# A nanobody against a dehydratase: strand, helix and loop

The starting design is a nanobody that sits against 3-hydroxyacyl-ACP dehydratase from Bacteroidota, an enzyme of fatty acid synthesis. Every structure and binding outcome here comes from computation, with no experiment behind it.

Target sequence: MEYEFIVEINPDDTLFQGHFPGRPVLPGVCTIQIVKECICSVLGKDLHFMNISQCKFIGMVDPQIDNRLTITFSYKNDEEQKTMVNASVSNADRVVSKIKAALV

Starting nanobody: QVQLQESGGGLVQAGGSLRLSCAASGSTLRFYNVGWYRQAPGKEREQVAGINRRGWLVYADSVKGRFTISRDNDTVYLQMNSLKPEDTAVYYCAAHELRGYPGGEGKYYWGQGTQVTVSS

The two are predicted to dock like this:
């Protein structure tokens, strides 16, 4: 199952409050939370990360320059009720993060 | 409780366009994750587009670049362009909210569906 999310960052979103005040860069933890919100939205489930086997932060995100993220992800469920996710986060021209995780 | 009604389906030639609407009563759709789903005969129901409560959009790979989801308070739309015979299905609108414990499924509210038929 493959999906693409289009996320427009609102700097006033409470998801971002308290993270790196006075800096225009989206923190890596916010990127992880955005991905979780997207996955839960598609699956219609209250999932949380059980483990993150890979998390790469390849590029910086400055919402004042480019506030649009594209998140592509694929998932599969195993027989133990785990959701295995492979996600790629991009801004305009490049991948800025890659995440491989299990959620429950 | 939210009650959903789809409209805008019909017969269209390949390459054409349709705009589906999903109207809510009983509550606003603003605070829900809302999706468009389709089911062709003999196939599983699949999500083709969605808009979550934060306004973030999702598309299945099979429709990205051709379909556009949008929302105002009580109505969610699906603009379907460059339609193909493979898009023939009953299209359903659904709303859900995530309430519960980790791993718990959200409660879904489904519309009755609207038929889309794309002729070659």
């Amino acid at each position: 199952m493959e999906y693409e999310f289009i996320v427009e960052i609102n700097p006033d979103d409470t998801l971002f409050q308290g993270h790196f005040p006075g800096r225009p860069v989206l923190p890596g933890v916010c990127t992880i939370q955005i991905v979780k919100e997207c996955i839960c939205s598609v699956l219609g489930k209250d999932l949380h990360f059980m483990n993150i086997s890979q998390c790469k932060f390849i590029g910086m995100v400055d919402p004042q320059i480019d506030n649009r993220l594209t998140i592509t992800f694929s998932y599969k469920n195993d027989e133990e009720q785990k959701t295995m996710v492979n996600a790629s986060v991009s801004n305009a021209d490049r991948v800025v993060s890659k995440i491989k995780a299990a959620l429950v | 409780q939210v009650q959903l009604q789809e409209s805008g389906g019909g017969l269209v030639q390949a390459g054409g366009s349709l705009r589906l609407s999903c109207a809510a009563s009983g509550s606003t759709l603003r605070f829900y994750n809302v999706g468009w789903y389709r089911q062709a005969p003999g196939k599983e129901r699949e999500q083709v587009a969605g808009i979550n409560r934060r306004g973030w959009l999702v598309y299945a790979d099979s429709v990205k670049g051709r379909f556009t989801i949008s929302r105002d308070n009580d109505t969610v739309y699906l603009q379907m362009n460059s339609l193909k015979p493979e898009d023939t299905a009953v299209y359903y609108c659904a709303a859900h909210e995530l309430r519960g414990y980790p791993g718990g499924e959200g409660k879904y509210y489904w519309g009755q569906g609207t038929q889309v038929t794309v002729s070659s």

Residues are numbered sequentially along each chain, without an antibody numbering scheme. The nanobody's CDR2 pairs backbone to backbone with the target strand carrying Glu4 and Ile6, and reaches the helix carrying Glu37. Its CDR3 follows the target loop from Gly44 to Asp46.

## CDR2 between strand and helix

What happens with tyrosine in place of Arg54, glutamate for Trp56, threonine for Val58 and leucine for Gly103? Predicted affinity decreases sharply, and no reliable pose emerges. Arg54 forms salt bridges with the target's Asp13 and Glu37, while Trp56 covers its Phe5, Val7, Ile34, Glu37 and Cys38. The swaps remove a positive charge and bring a negative one to a largely greasy patch, a plausible double cost.

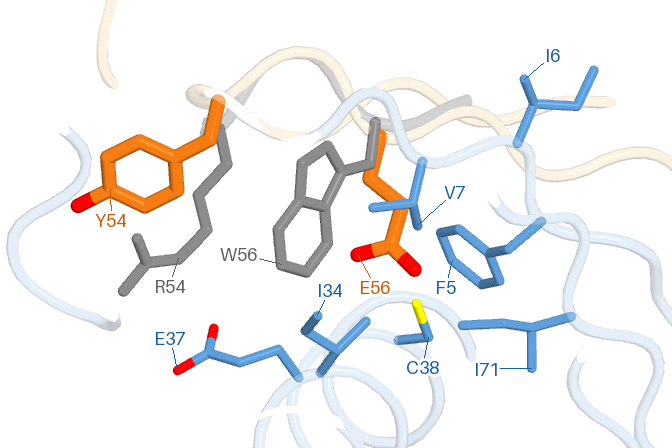
Glu56 and Tyr54 laid onto the starting pose near target Phe5, Val7 and Glu37, with old side chains gray, new ones orange and target residues blue. Dashes in these pictures mark polar contacts in a single prediction; the discussion ignores those that don't recur across predictions.

How about threonine in place of Asn52, methionine for Trp56, phenylalanine for Leu57 and asparagine for Gly106? This ranks far worse, with its placement uncertain. Methionine is hydrophobic but lacks tryptophan's broad face, which may matter, though the blame cannot be divided.

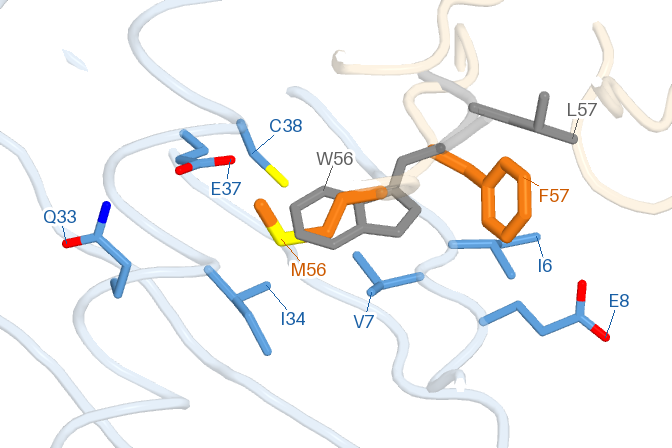
Met56 and Phe57 beside target Ile6, Val7, Ile34 and Cys38.

Can tyrosines stand in place of Arg54 and Val58? The predicted loss is large, and the pose is unresolved. The salt bridges become impossible, and a ring may be too bulky where valine nestles against the target's Tyr3, Phe5 and Val42.

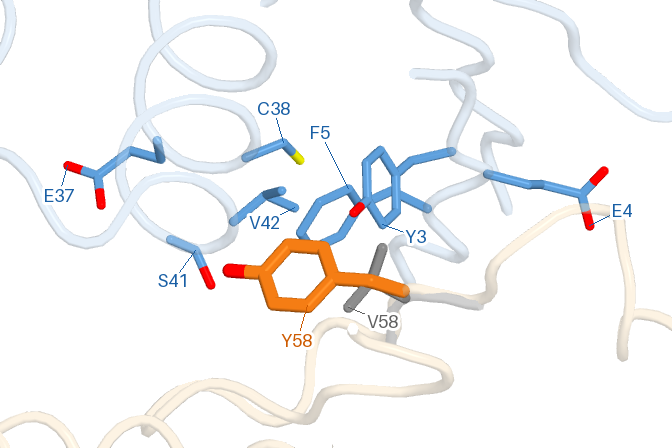
Tyr58 laid onto the starting pose near target Tyr3, Phe5 and Val42.

## The strand edge and the helix's end

What comes of phenylalanine in place of Tyr59 and leucine for His96? Predicted affinity increases, and this becomes the current lead. Phe59 keeps tyrosine's backbone bond to target Glu4 and its contact with Ile6. In CDR3, Leu96 touches target Ser41 as well as Gly44, perhaps fitting the helix's end better than polar histidine. The nanobody also gains hydrogen bonds from Asn33 to target Ser41 and from Arg99's backbone to target Asp46, plus a salt bridge from Glu105 to target Lys45.

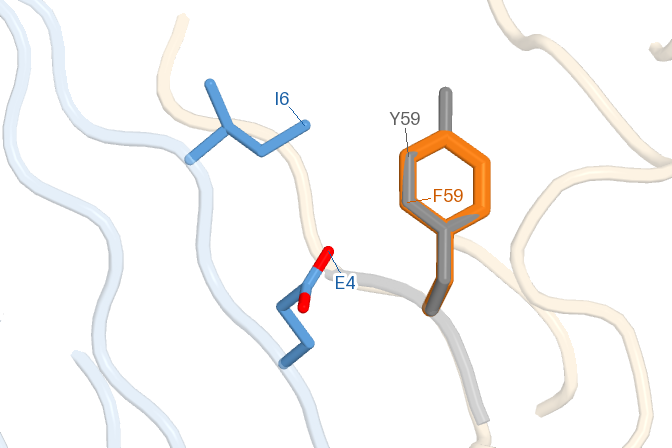
Phenylalanine in place of Tyr59, beside target Glu4 and Ile6.

And leucine in place of Asn52, with tyrosine for Phe59? The pair is expected to hurt badly. Asn52 only grazes the target, whereas leucine presses on its Glu37, and Arg54 loses its salt bridge there. The nanobody slides along the strand, with Tyr59 bonding to target Ile6 instead of Glu4. Crowding by leucine could explain the slip.

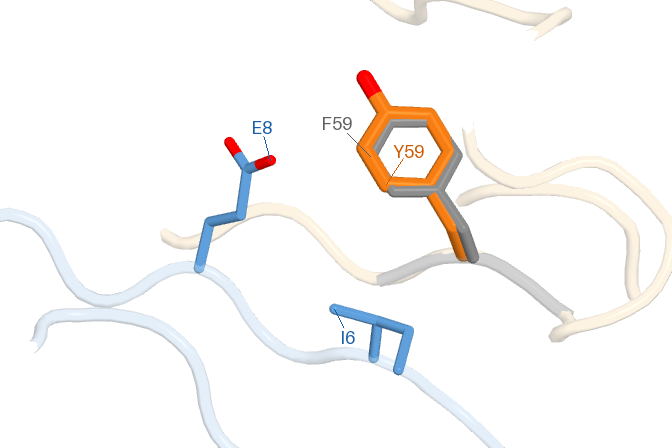
Tyrosine in place of Phe59 near target Ile6 and Glu8, with the old binder laid onto the new pose.

## The acidic patch and its surroundings

What about lysine in place of Arg54, valine for Leu57, lysine for Phe59 and proline for Gly106? The variant is predicted to bind far more weakly and finds no convincing position. Lysine keeps the charge at 54 but lacks arginine's forked tip, and proline may distort the backbone that bonds to target Gly44.

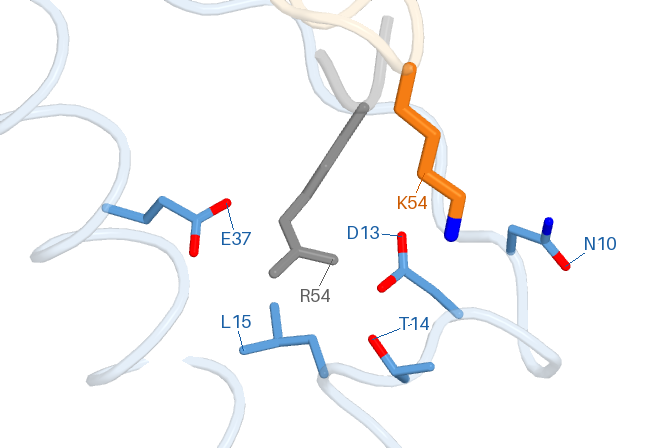
Lys54 laid onto the lead's pose near target Asp13, Leu15 and Glu37.

How does the lead take tyrosine in place of Arg54, glycine for Val58, tyrosine for Phe59 and asparagine for Pro102? It ranks much worse, without a dependable pose. Pro102 had rested on target His48, but the recurring suspect is the missing positive charge at 54.

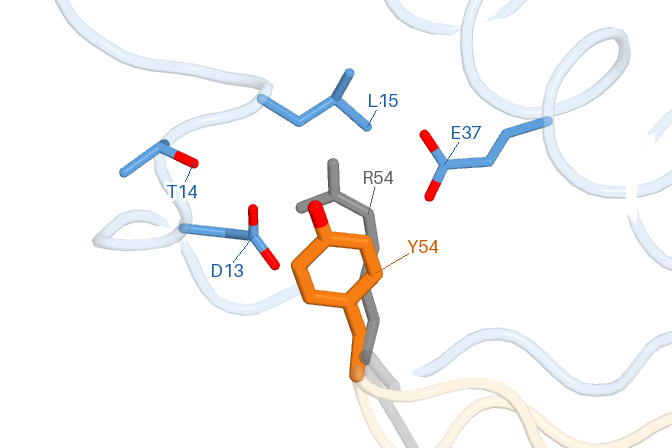
Tyr54 laid onto the lead's pose near target Asp13 and Glu37.

Moving to CDR1 and CDR3, what about arginine in place of Asn33 and proline for Glu105? A steep predicted loss follows, with no trustworthy placement. Arginine may be too long for asparagine's bond to target Ser41, and proline cannot form a salt bridge with target Lys45.

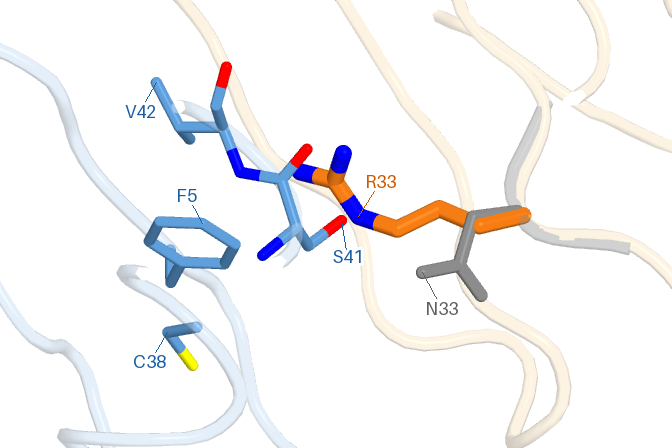
Arg33 laid onto the lead's pose near target Cys38, Ser41 and Val42.

What does serine in place of Arg54 do, alongside tyrosine for Phe59? Predicted affinity decreases heavily, and the pose is again uncertain. The starting design docks with Tyr59, so the likelier cause is serine, which is short and uncharged opposite the target's acids.

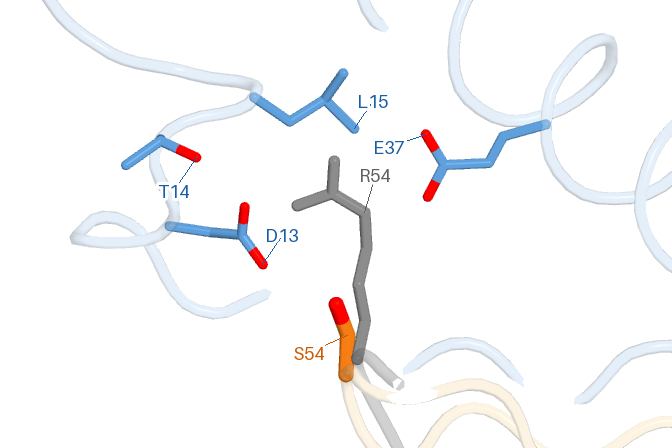
Ser54 laid onto the lead's pose near target Asp13, Leu15 and Glu37.

## CDR3 on the loop, CDR2 on the strand

What follows from glycine in place of Val58, tyrosine for Phe59, arginine for Leu96 and serine for Leu98? The design ranks far worse. Arg96 gains a salt bridge to target Asp46, but Ser98 gives up leucine's packing against target Cys40, Gly44 and Lys45. Gly58 scarcely reaches the strand, and the bonds from the nanobody's Asn33 and Arg99 vanish. The new charge pair apparently cannot compensate.

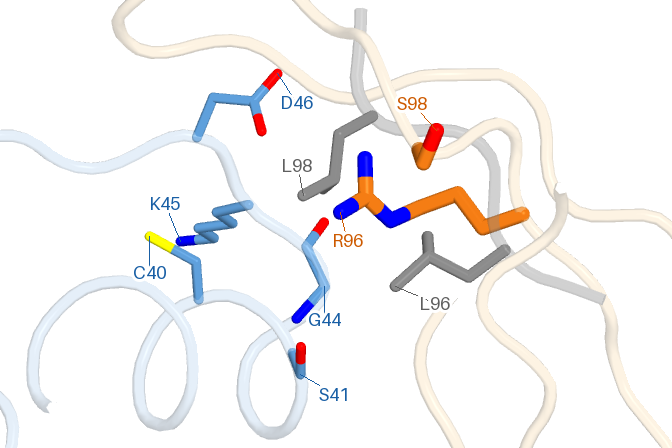
Arg96 and Ser98 beside target Cys40, Gly44, Lys45 and Asp46.

How about tyrosine in place of Phe59 with proline for Leu98? This is expected to hurt considerably. Pro98 makes no lasting contact, the pose shifts, and Gly100 loses its backbone bond to target Asp46, although Arg99 gains a salt bridge there. Tyr59 still pairs with target Glu4, so suspicion falls mainly on losing the leucine.

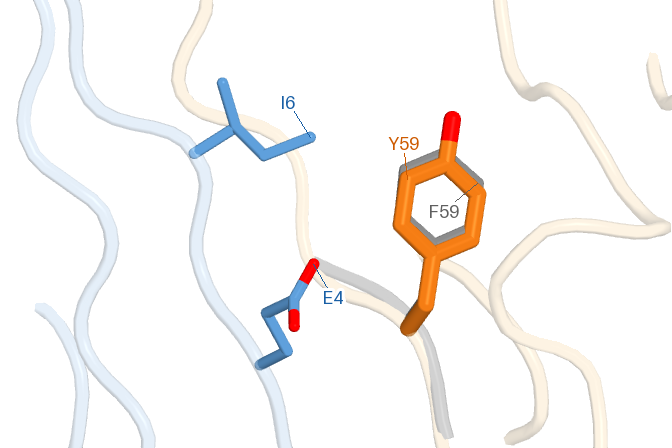
Tyrosine in place of Phe59, beside target Glu4 and Ile6.

What of lysine in place of Arg54, histidine for Leu57, lysine for Val58 and tyrosine for Leu98? The predicted loss is severe, leaving no credible pose. Lys58 brings charge to the target's aromatic Tyr3 and Phe5, and Tyr98 may fit leucine's niche poorly, but neither is tested alone.

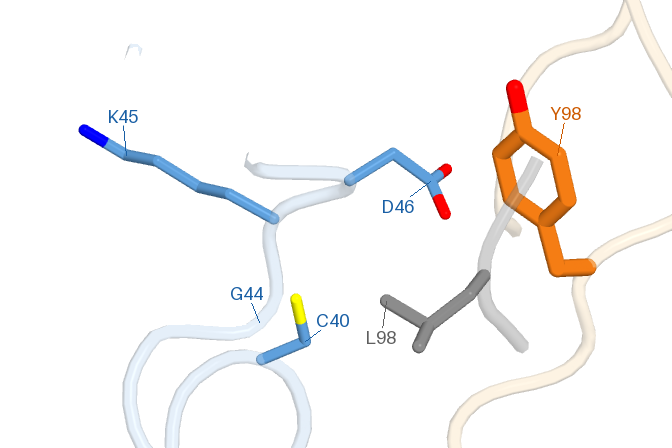
Tyr98 laid onto the lead's pose near target Cys40, Gly44 and Lys45.

And isoleucines in place of Leu57, Val58 and Glu105, with arginine for Pro102? This is predicted to bind much more weakly, its position unsettled. The CDR2 swaps are chemically mild. Losing the salt bridge to target Lys45 or proline's rigidity may matter more, though the contacts cannot say.

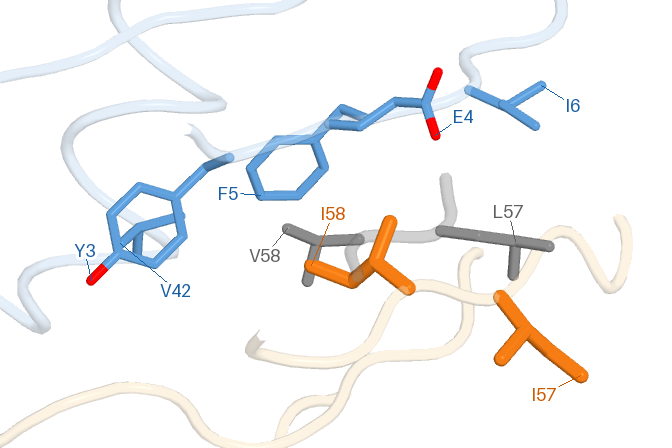
Ile57 and Ile58 beside target Tyr3, Phe5 and Ile6.

What happens with glycine in place of Val58, tyrosine for Phe59, glutamate for Tyr101 and serine for Gly104? The result is a predicted gain, and it becomes the current lead. Ser104 keeps the backbone bond to target Asp46 and adds another hydrogen bond to it, while Glu101, like tyrosine, only brushes that residue. Gly58 sheds valine's packing, but the nanobody's framework Gln47 now meets target Tyr3. No swap is isolated, yet Gly58 and Tyr59 are evidently tolerable, pointing to the CDR3 swaps in their earlier loss alongside Arg96 and Ser98.

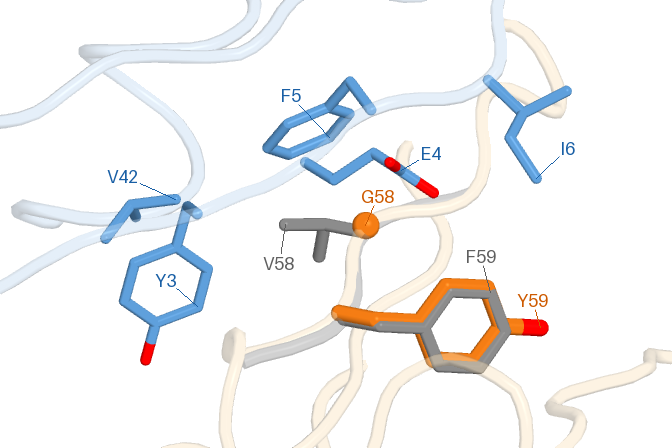
Gly58 and Tyr59 beside target Tyr3, Glu4, Phe5 and Ile6.

What about proline in place of Leu57 and leucine for Ser104? Predicted affinity decreases. Pro57 keeps the backbone bond to target Ile6 and adds packing, but Leu104 lacks serine's hydroxyl and loses the extra bond to target Asp46. The nanobody's Asn33 also releases target Ser41, and its Leu98 leaves target Cys40.

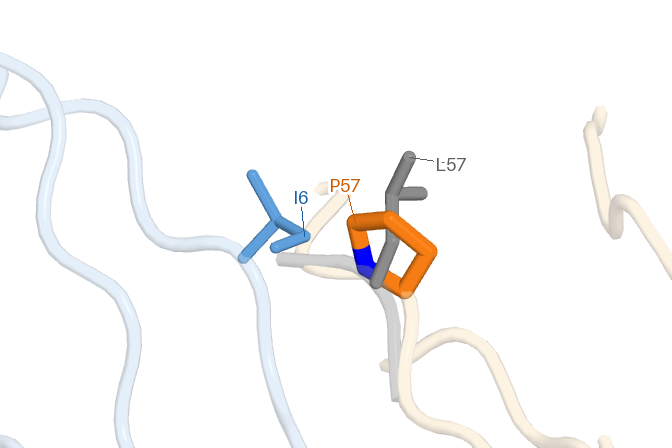
Proline in place of Leu57, beside target Ile6.

How does the lead fare with threonine in place of Asn52, tryptophan for Leu57 and tyrosines for Glu101 and Gly106? It ranks worse, despite new packing. Thr52 meets target Phe5, Trp57 spreads over target Ile6, Glu8 and Arg68, and Tyr106 lies along the loop. Meanwhile Trp56 loses target Glu37, and Leu98 loses target Cys40 and Gly44, suggesting that the added bulk unseats existing contacts.

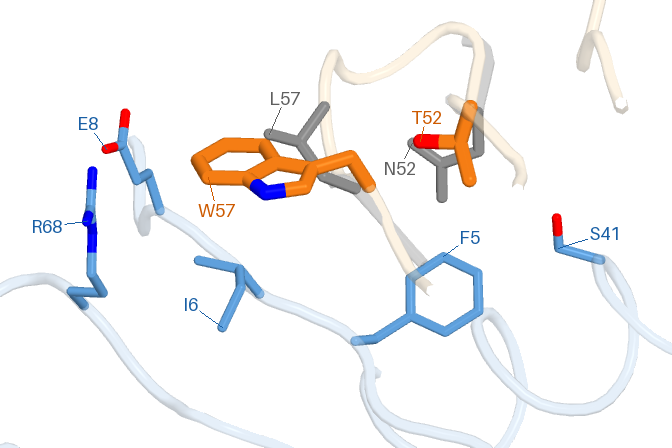
Trp57 and Thr52 beside target Phe5, Ile6, Glu8 and Arg68.

## The whole interface

The best design carries Gly58, Leu96, Glu101 and Ser104, with position 59 back to tyrosine. It ranks far better than the start, and its predicted interface is moderately confident.

Final nanobody: QVQLQESGGGLVQAGGSLRLSCAASGSTLRFYNVGWYRQAPGKEREQVAGINRRGWLGYADSVKGRFTISRDNDTVYLQMNSLKPEDTAVYYCAALELRGEPGSEGKYYWGQGTQVTVSS

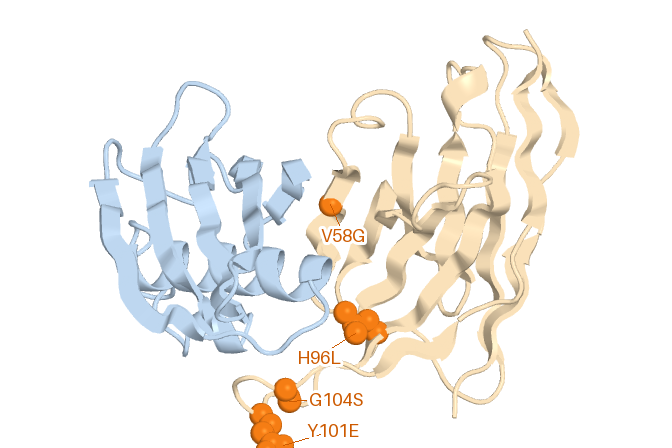
The final complex, target pale blue and nanobody pale orange, with side chains that differ from the start as orange spheres.

On the CDR2 side, the predictions favor arginine at 54 facing the target's Asp13 and Glu37, and tryptophan at 56 over its hydrophobic patch. Positions 57 and 59 should keep their backbone pairing with the strand, with either tyrosine or phenylalanine at 59. Position 58 can be as small as glycine.

Toward the helix's end and the loop, they favor Asn33 for target Ser41, leucines at 96 and 98, serine at 104 for target Asp46, and glutamate at 105 for target Lys45. Since swaps always come in groups, these preferences are inferences. The modelled results argue against replacing Arg54, Trp56 or Leu98, shifting the strand pairing, or adding bulk at the expense of established contacts.